# Two Helices on a Sporulation Protein: Learning an Interface One Side Chain at a Time

The target is a sporulation protein from Bacillales, and the binder is a small protein of 94 residues.

Target sequence, possibly one domain of the full protein: MDKTLGYLREILSNYNDGHNEGRQIYHKLSEGNFTSEGDFVRHLNQKEINFLNKILPNEINYAKEEQDEKRAHELNEVFELLY

Starting binder sequence: SRVREIVERVLAPLAKKTPKVAFAASLAPLLVEEVEKFLAEGGSAENADELLDRLLKLKEEHKKKLKGKKVSEEEKRAANRFITDVVFAVMAEQ

Here is the predicted structure of the unmutated complex.
């Protein structure tokens, strides 16, 4: 399993209540068999990209506050690909 | 069991970092059972994404069984972290 995409699944599970982009993006990860974060990002529509741009800074900061540098690094790898 | 030892080893440091671990702790025996089932089915690091998805789904099902007991956002985050760390720890021993 790609650790970056594993951490992404984790944080999307924080946003899976109701019918929102968090659930939509998680399902895409589960069904897609993506081998890298670059491959995954190429399959996102603009609405999904906008959602990730909104939540990733907060999730990265949360990981840093918990002194979890590995999570913060891997999530930042996804964030950088969105630009 | 070896899976039980791994799950307990992952949970202990999490419990020291945050007081909001009760929900994650309640999942621990369920995670042991599901990981053991996954491995018995021939699961390995090659399909660890499937294990992660199964454990996160198990957490959601367990949360629903709490019948109005509220799981805080901090407890939900701790549980999601616990599950991810369990999957990585189990796969590292494969």
């Amino acid at each position: 399993m790609d650790k970056t995409l594993g951490y992404l699944r984790e944080i999307l599970s924080n946003y899976n209540d109701g019918h929102n982009e968090g659930r939509q993006i998680y399902h895409k990860l589960s069904e897609g068999n993506f081998t890298s974060e670059g491959d995954f990002v190429r399959h996102l529509n603009q609405k999904e990209i906008n959602f990730l741009n909104k939540i990733l800074p907060n999730e990265i900061n949360y990981a840093k506050e918990e002194q979890d540098e590995k999570r913060a690094h891997e999530l930042n790898e996804v964030f950088e690909l969105l630009y | 069991s070896r899976v039980r030892e791994i799950v307990e080893r992952v949970l202990a440091p999490l419990a020291k970092k945050t007081p909001k671990v009760a929900f994650a702790a309640s999942l621990a025996p369920l995670l042991v059972e599901e990981v053991e089932k996954f491995l018995a089915e021939g699961g390995s690091a090659e399909n660890a994404d499937e294990l992660l998805d199964r454990l996160l789904k198990l957490k959601e099902e367990h949360k629903k069984k709490l019948k109005g007991k509220k799981v805080s956002e901090e407890e939900k985050r701790a549980a999601n972290r616990f599950i991810t760390d369990v999957v990585f720890a189990v796969m590292a021993e494969q």

Every structure and every outcome described here is computed by a prediction model, and none has been tested by experiment.

## The site and the two helices that cover it

The binder meets the target mainly through its helices 3 and 4. On the target, the site runs from Met1 along a helix that includes Arg9, Glu10 and Asn14, into a loop with Asn16 and Asp17. Tyr26 and Ser30 lie on one further helical stretch, and Glu59, Tyr62, Glu66 and Arg71 on others. The surface is mixed, with aromatic rings and greasy patches sitting among charges of both signs.

In the starting model, binder helix 3 places Asp49 and Asp53 against target Arg9, Leu52 over Met1, Gly6 and Arg9, and Leu56 against Tyr26. Binder helix 4 places Lys76 by Asp17, Arg77 by Glu59, Asn80 by Ser13 and Asn14, Arg81 by Glu66, and Phe88 over Met1, Lys3 and Tyr7. Each design below changes one binder residue in the current lead, the best design up to that point.

## The loop after helix 3

The first design puts lysine in place of Leu66, a binder loop residue with no steady contact to the target. This design is predicted to bind better than the start, so it becomes the current lead. Lys66 makes no steady target contact either, and the contacts do not explain the gain.

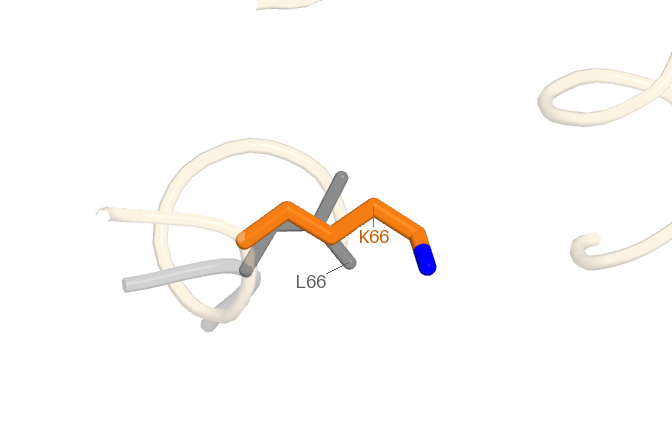
Lysine in place of Leu66, with the old side chain in gray and the new one in orange; no target residue is close enough to be drawn in blue. Throughout, dashed lines are the polar contacts of just the one model drawn; the text follows the consensus of the predictions, so the two can differ.

## The Tyr26 pocket and the Met1 end

The next design puts alanine in place of Leu56. This helix 3 residue rests its greasy side chain against target Tyr26. Computed binding stays about level, and the current lead is kept. Ala56 is left with only a faint touch on Tyr26, and neighboring contacts shift: Leu52 loses Gly6 while Phe88 gains it, and Asp53 loses its packing on Tyr26 and its hydrogen bond to Ser30. Leucine's contact here probably contributes little to the prediction.

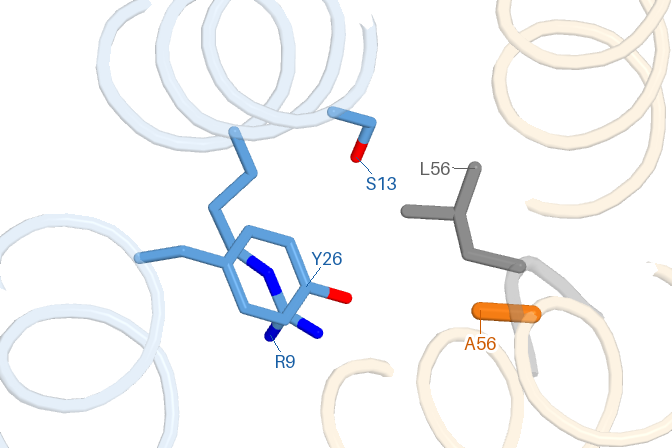
Alanine in place of Leu56, near target Arg9, Ser13 and Tyr26.

On helix 4, asparagine now takes the place of Val87, which only grazes target Met1. The design is predicted to bind far worse, and the lead stands. Asn87 has no steady target contact, and losses appear elsewhere: Asp53 no longer packs on Tyr26, and neither Glu60 nor Lys76 keeps its hydrogen bond to Asn16. A polar side chain may suit this position poorly, but the slight contact lost at Val87 cannot by itself account for so large a drop.

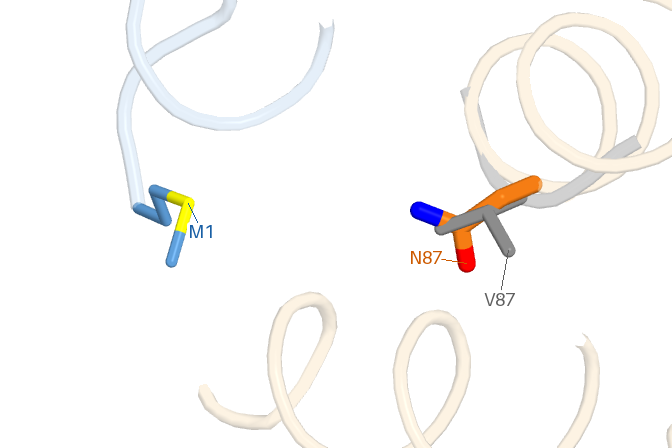
Asparagine in place of Val87, near target Met1.

Position 56 returns with a larger side chain, phenylalanine in place of Leu56. The leucine being replaced still touches only Tyr26. Computed binding goes up, and this design becomes the current lead, carrying both Lys66 and Phe56. The new ring reaches Arg9, Glu10 and Ser13 as well as Tyr26, and Ala48 now packs on Met1, though Asp53 gives up its hydrogen bond to Ser30. The likely reason is size: a broad aromatic side chain covers more of the target than leucine or alanine can.

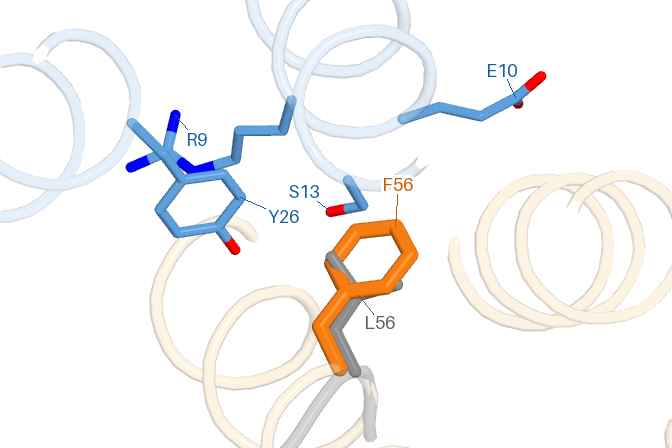
Phenylalanine in place of Leu56, near target Arg9, Glu10, Ser13 and Tyr26.

The following design tries serine in place of Ala48, the small helix 3 residue that packs on Met1 in the current lead. There is no real change in predicted binding, so the lead remains. Ser48 makes a weaker contact with Met1. The two side chains are close in size, and the small hydroxyl seems to be tolerated here without adding anything.

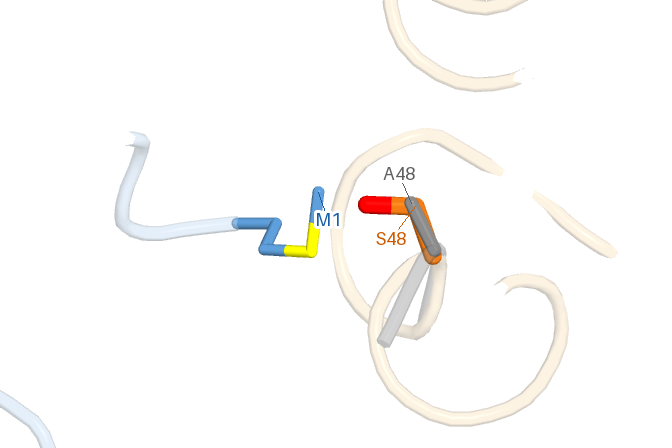
Serine in place of Ala48, near target Met1.

One turn along, phenylalanine stands in place of Leu52, which lies over target Met1, Gly6 and Arg9. This time the design is predicted to bind worse, and the lead is unchanged. Phe52 still covers the same three residues, and Asp53 regains a hydrogen bond to Ser30. Against that, the backbone hydrogen bond between Ala45 and Met1 disappears, Asp53 stops packing on Tyr26, and Phe56 loses Glu10. The larger ring may crowd a place that leucine already fills, disturbing its neighbors.

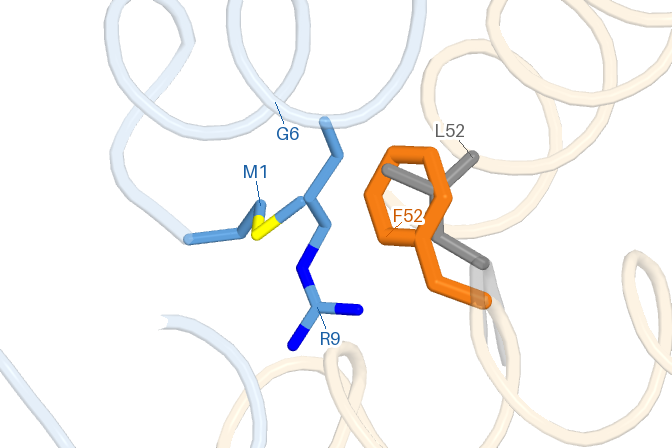
Phenylalanine in place of Leu52, near target Met1, Gly6 and Arg9.

## The charged rim around Asn16 and Glu66

Near the target's loop, aspartate replaces Glu60. The glutamate hydrogen-bonds to Asn16 but also sits close to Asp17, which carries the same negative charge. Predicted binding barely moves, and the lead stays. Asp60 keeps the bond to Asn16 and is no longer listed near Asp17. Both side chains are acidic, so the shorter one can plausibly do the same job.

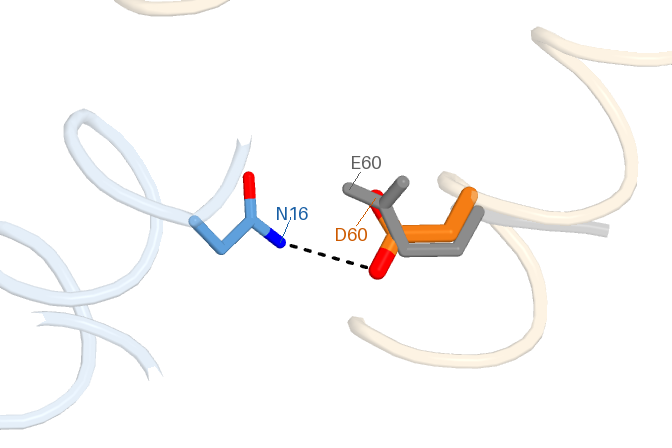
Aspartate in place of Glu60, near target Asn16.

On helix 4, tyrosine goes in place of Arg81. The arginine forms a salt bridge with target Glu66 and packs on Arg71, despite the like charge between the two arginines. Computed binding goes down by a large margin, and the design is set aside. Tyr81 packs on Glu10 instead, while the Ala45 backbone bond to Met1, the Glu60 bond to Asn16 and the Lys76 bond to the Asn14 backbone are all lost. An uncharged tyrosine cannot replace the salt bridge to Glu66, which is probably part of the cost.

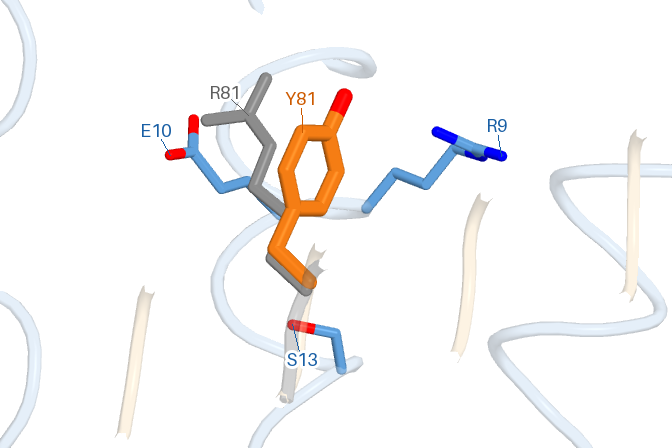
Tyrosine in place of Arg81, with the old binder laid onto the new pose, near target Arg9, Glu10 and Ser13.

## Arg9, Asn14 and Glu59: the polar core

Back on helix 3, phenylalanine is placed at position 53 instead of Asp53. In the current lead this aspartate makes a salt bridge with target Arg9, and it both hydrogen-bonds to and packs on Tyr26. The replacement is predicted to bind far worse, leaving the lead as it was. Phe53 has no steady contact with the target. Ala45 loses its backbone bond to Met1, Leu52 loses Gly6, and Phe56 loses Glu10. The missing negative charge opposite Arg9 is the likeliest reason.

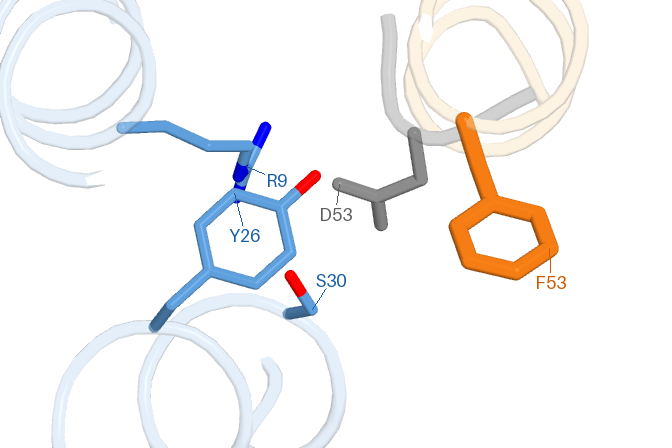
Phenylalanine in place of Asp53, near target Arg9, Tyr26 and Ser30.

Next, leucine takes the place of Lys76. The lysine is busy on paper: a salt bridge with Asp17, hydrogen bonds to Asn16 and to the backbone of Asn14, and packing on Asn14. Even so, the prediction comes out about the same, and the lead is retained. Leu76 has little more than a light touch on Asn14. The modelled contacts of Lys76 apparently add little on balance, a reminder that a long list of contacts need not mean a large effect.

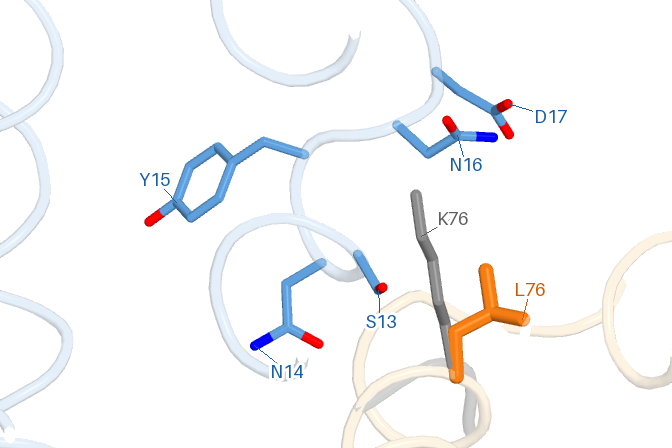
Leucine in place of Lys76, near target Ser13, Asn14, Tyr15, Asn16 and Asp17.

Beside it, methionine replaces Arg77. This arginine forms a salt bridge with target Glu59, hydrogen-bonds to Tyr15, and packs on Asn14 and Tyr62. The design is predicted to bind far worse than the lead, which stays in place. The model cannot settle on a trustworthy placement for this complex, so no new contacts can be read from it. Losing the positive charge opposite Glu59 is a reasonable suspicion.

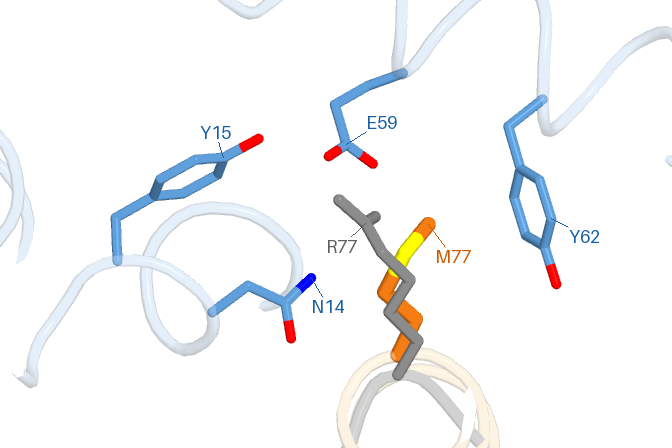
Methionine in place of Arg77, near target Asn14, Tyr15, Glu59 and Tyr62.

Glutamine in place of the same Arg77 asks whether a polar but uncharged side chain can take over those contacts with Glu59, Tyr15, Asn14 and Tyr62. Computed binding again goes down, though less steeply than with methionine, and the lead holds. Gln77 keeps only the packing on Asn14. Lys76 loses its bond to the Asn14 backbone, and binder Glu73 now lies near the like-charged Asp17, where Glu60 had been. Polarity may soften the loss, but it does not replace the charge.

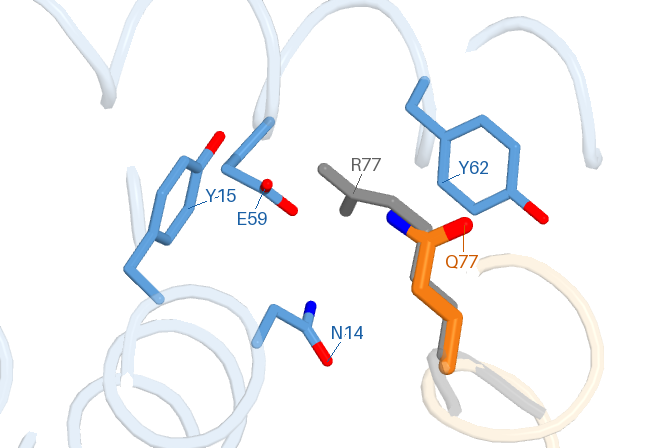
Glutamine in place of Arg77, near target Asn14, Tyr15, Glu59 and Tyr62.

## The same core with other side chains

Tyrosine now stands in place of Asp53, the partner of target Arg9 and Tyr26. Predicted binding falls far below that of the lead, which is kept. Tyr53 packs on Ser30, but the salt bridge and the Tyr26 contacts are gone, as are the Ala45 backbone bond to Met1, the Leu52 contact with Gly6 and the Phe56 packing on Tyr26. As with phenylalanine, a bulky uncharged ring seems a poor exchange for an acid beside Arg9.

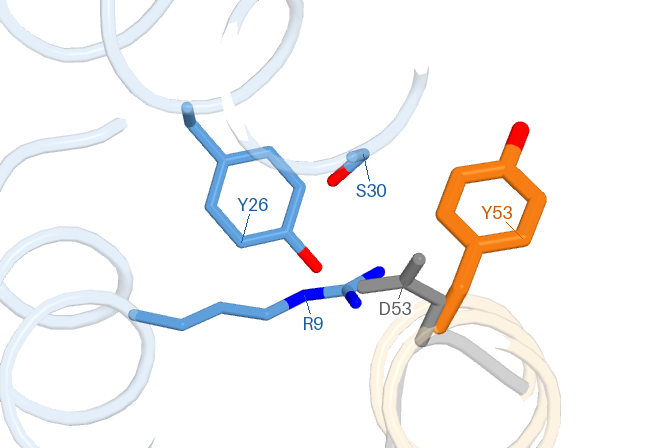
Tyrosine in place of Asp53, near target Arg9, Tyr26 and Ser30.

At position 77, leucine replaces the arginine that pairs with Glu59 and also contacts Tyr15, Asn14 and Tyr62. The result is a design predicted to bind far worse, and the lead does not change. As with methionine, the modelled complex is too uncertain for its contacts to be trusted. A greasy side chain has no charge to offer Glu59, which fits the pattern at this position.

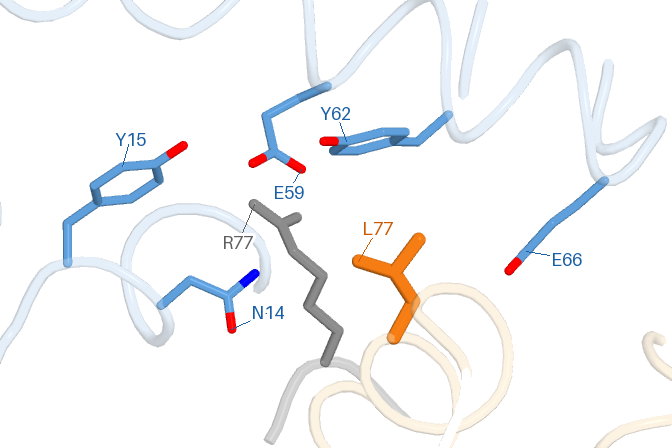
Leucine in place of Arg77, near target Asn14, Tyr15, Glu59, Tyr62 and Glu66.

Further along helix 4, valine is put in place of Asn80. The asparagine hydrogen-bonds to Asn14 and to the backbone of Ser13, and packs on Ser13. Computed binding drops sharply, and the lead is untouched. Val80 packs on Glu10, while Ala45 and Ala48 both lose their contacts with Met1, and Leu52 loses Gly6. Valine's side chain cannot form hydrogen bonds, so the polar pairing with Ser13 and Asn14 is probably what is missed.

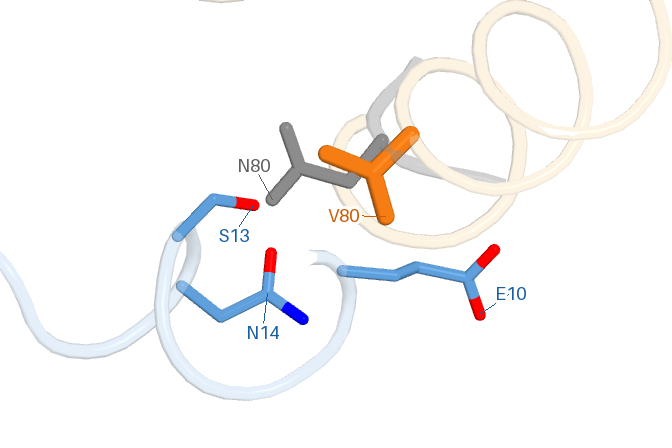
Valine in place of Asn80, near target Glu10, Ser13 and Asn14.

Asparagine in place of Glu73 changes a helix 4 residue that only brushes target Asn14. The design is predicted to bind about as well as the lead, which is retained. Asn73 makes no steady contact. With so little touching before or after, a neutral result is unsurprising.

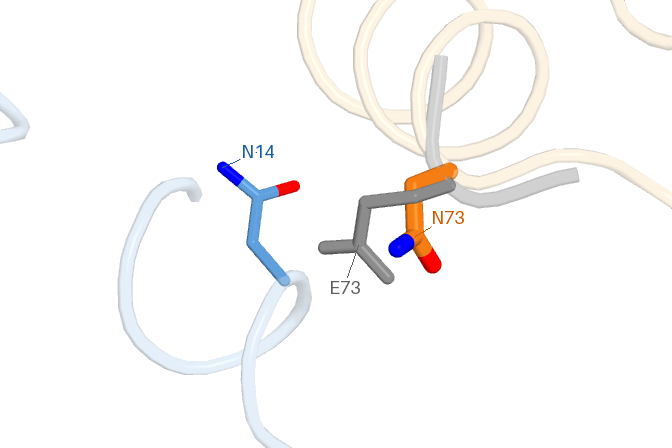
Asparagine in place of Glu73, near target Asn14.

Asparagine is also tried in place of Asp53, nearly matching the aspartate in size but without its charge. The aspartate's contacts are, as before, the salt bridge with Arg9 and the hydrogen bond and packing with Tyr26. This design, too, is predicted to bind far worse, and the lead stands. Asn53 does hydrogen-bond to Arg9, yet the Tyr26 contacts vanish, along with Leu52 on Gly6, Phe56 on Glu10 and Glu60's bond to Asn16. Since size hardly changes, the negative charge itself appears to matter.

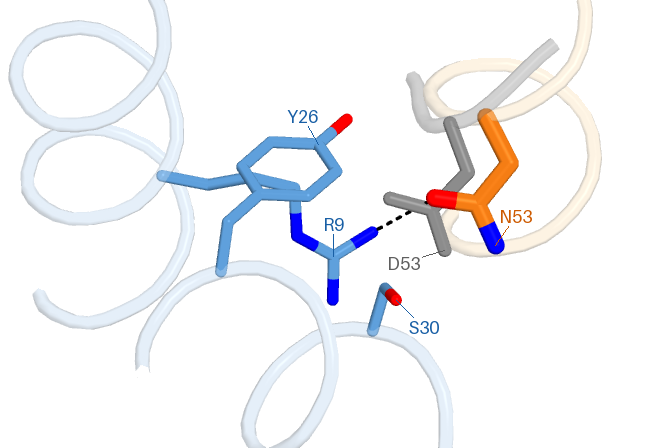
Asparagine in place of Asp53, near target Arg9, Tyr26 and Ser30.

Finally, threonine replaces Lys76, with its salt bridge to Asp17 and its bonds to Asn16 and the Asn14 backbone. Predicted binding is about the same, so the lead is unchanged. Thr76 lightly touches Ser13 and Asn14, and Leu52 loses Gly6. Like leucine, this shorter, uncharged side chain costs little, which suggests that the charge at position 76 is not essential to the prediction.

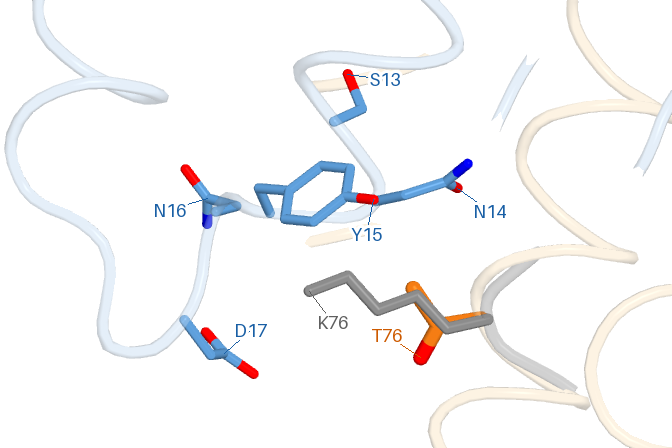
Threonine in place of Lys76, near target Ser13, Asn14, Tyr15, Asn16 and Asp17.

## The finished interface

The best design overall is the start with two replacements, lysine for Leu66 and phenylalanine for Leu56. It is predicted to bind far better than the starting binder, and the model is confident in its interface.

Final binder sequence: SRVREIVERVLAPLAKKTPKVAFAASLAPLLVEEVEKFLAEGGSAENADELLDRLFKLKEEHKKKKKGKKVSEEEKRAANRFITDVVFAVMAEQ

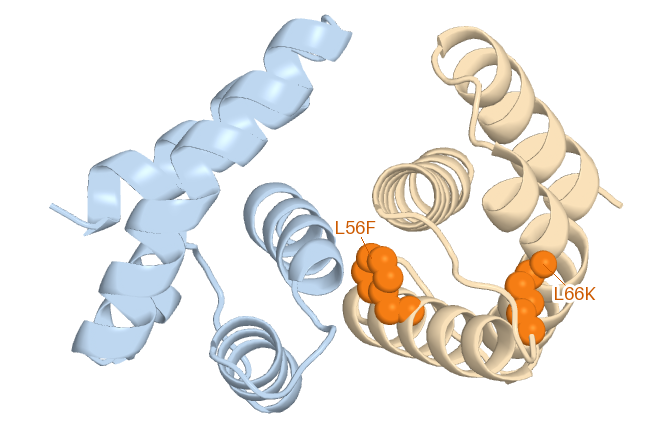
The whole final complex, target in pale blue and binder in pale orange, with the changed side chains Lys66 and Phe56 as orange spheres.

## What this target wants from a binder

The predictions favor an acid at binder position 53, facing target Arg9 and Tyr26. Phenylalanine, tyrosine and even asparagine all fall far short there, so neither bulk nor simple polarity replaces the charge. They also favor arginine at position 77, opposite Glu59 and beside Tyr15 and Tyr62. Glutamine is the mildest of its three losses, and greasy side chains are the ones to avoid.

Asparagine at 80 and arginine at 81 look important as well, the first for its hydrogen bonds with Ser13 and Asn14 and the second for its charge near Glu66. Each rests on a single replacement, so these lessons are less secure. The same caution applies to Val87, where asparagine is strongly disfavored for reasons the contacts only partly show.

For greasy contacts, fit matters more than bulk alone. Position 56 favors a large aromatic side chain that spreads over Arg9, Glu10, Ser13 and Tyr26, while leucine and alanine there score alike. Position 52, over Met1 and Gly6, favors leucine over phenylalanine.

Other places are forgiving. Position 76 accepts lysine, leucine or threonine with little predicted change, and the single replacements at 48, 60 and 73 are also neutral. Such positions offer room to adjust other properties of the binder. Lysine at 66 is favored over leucine, but without a target contact to explain it, that preference is better treated as an observation than as a rule.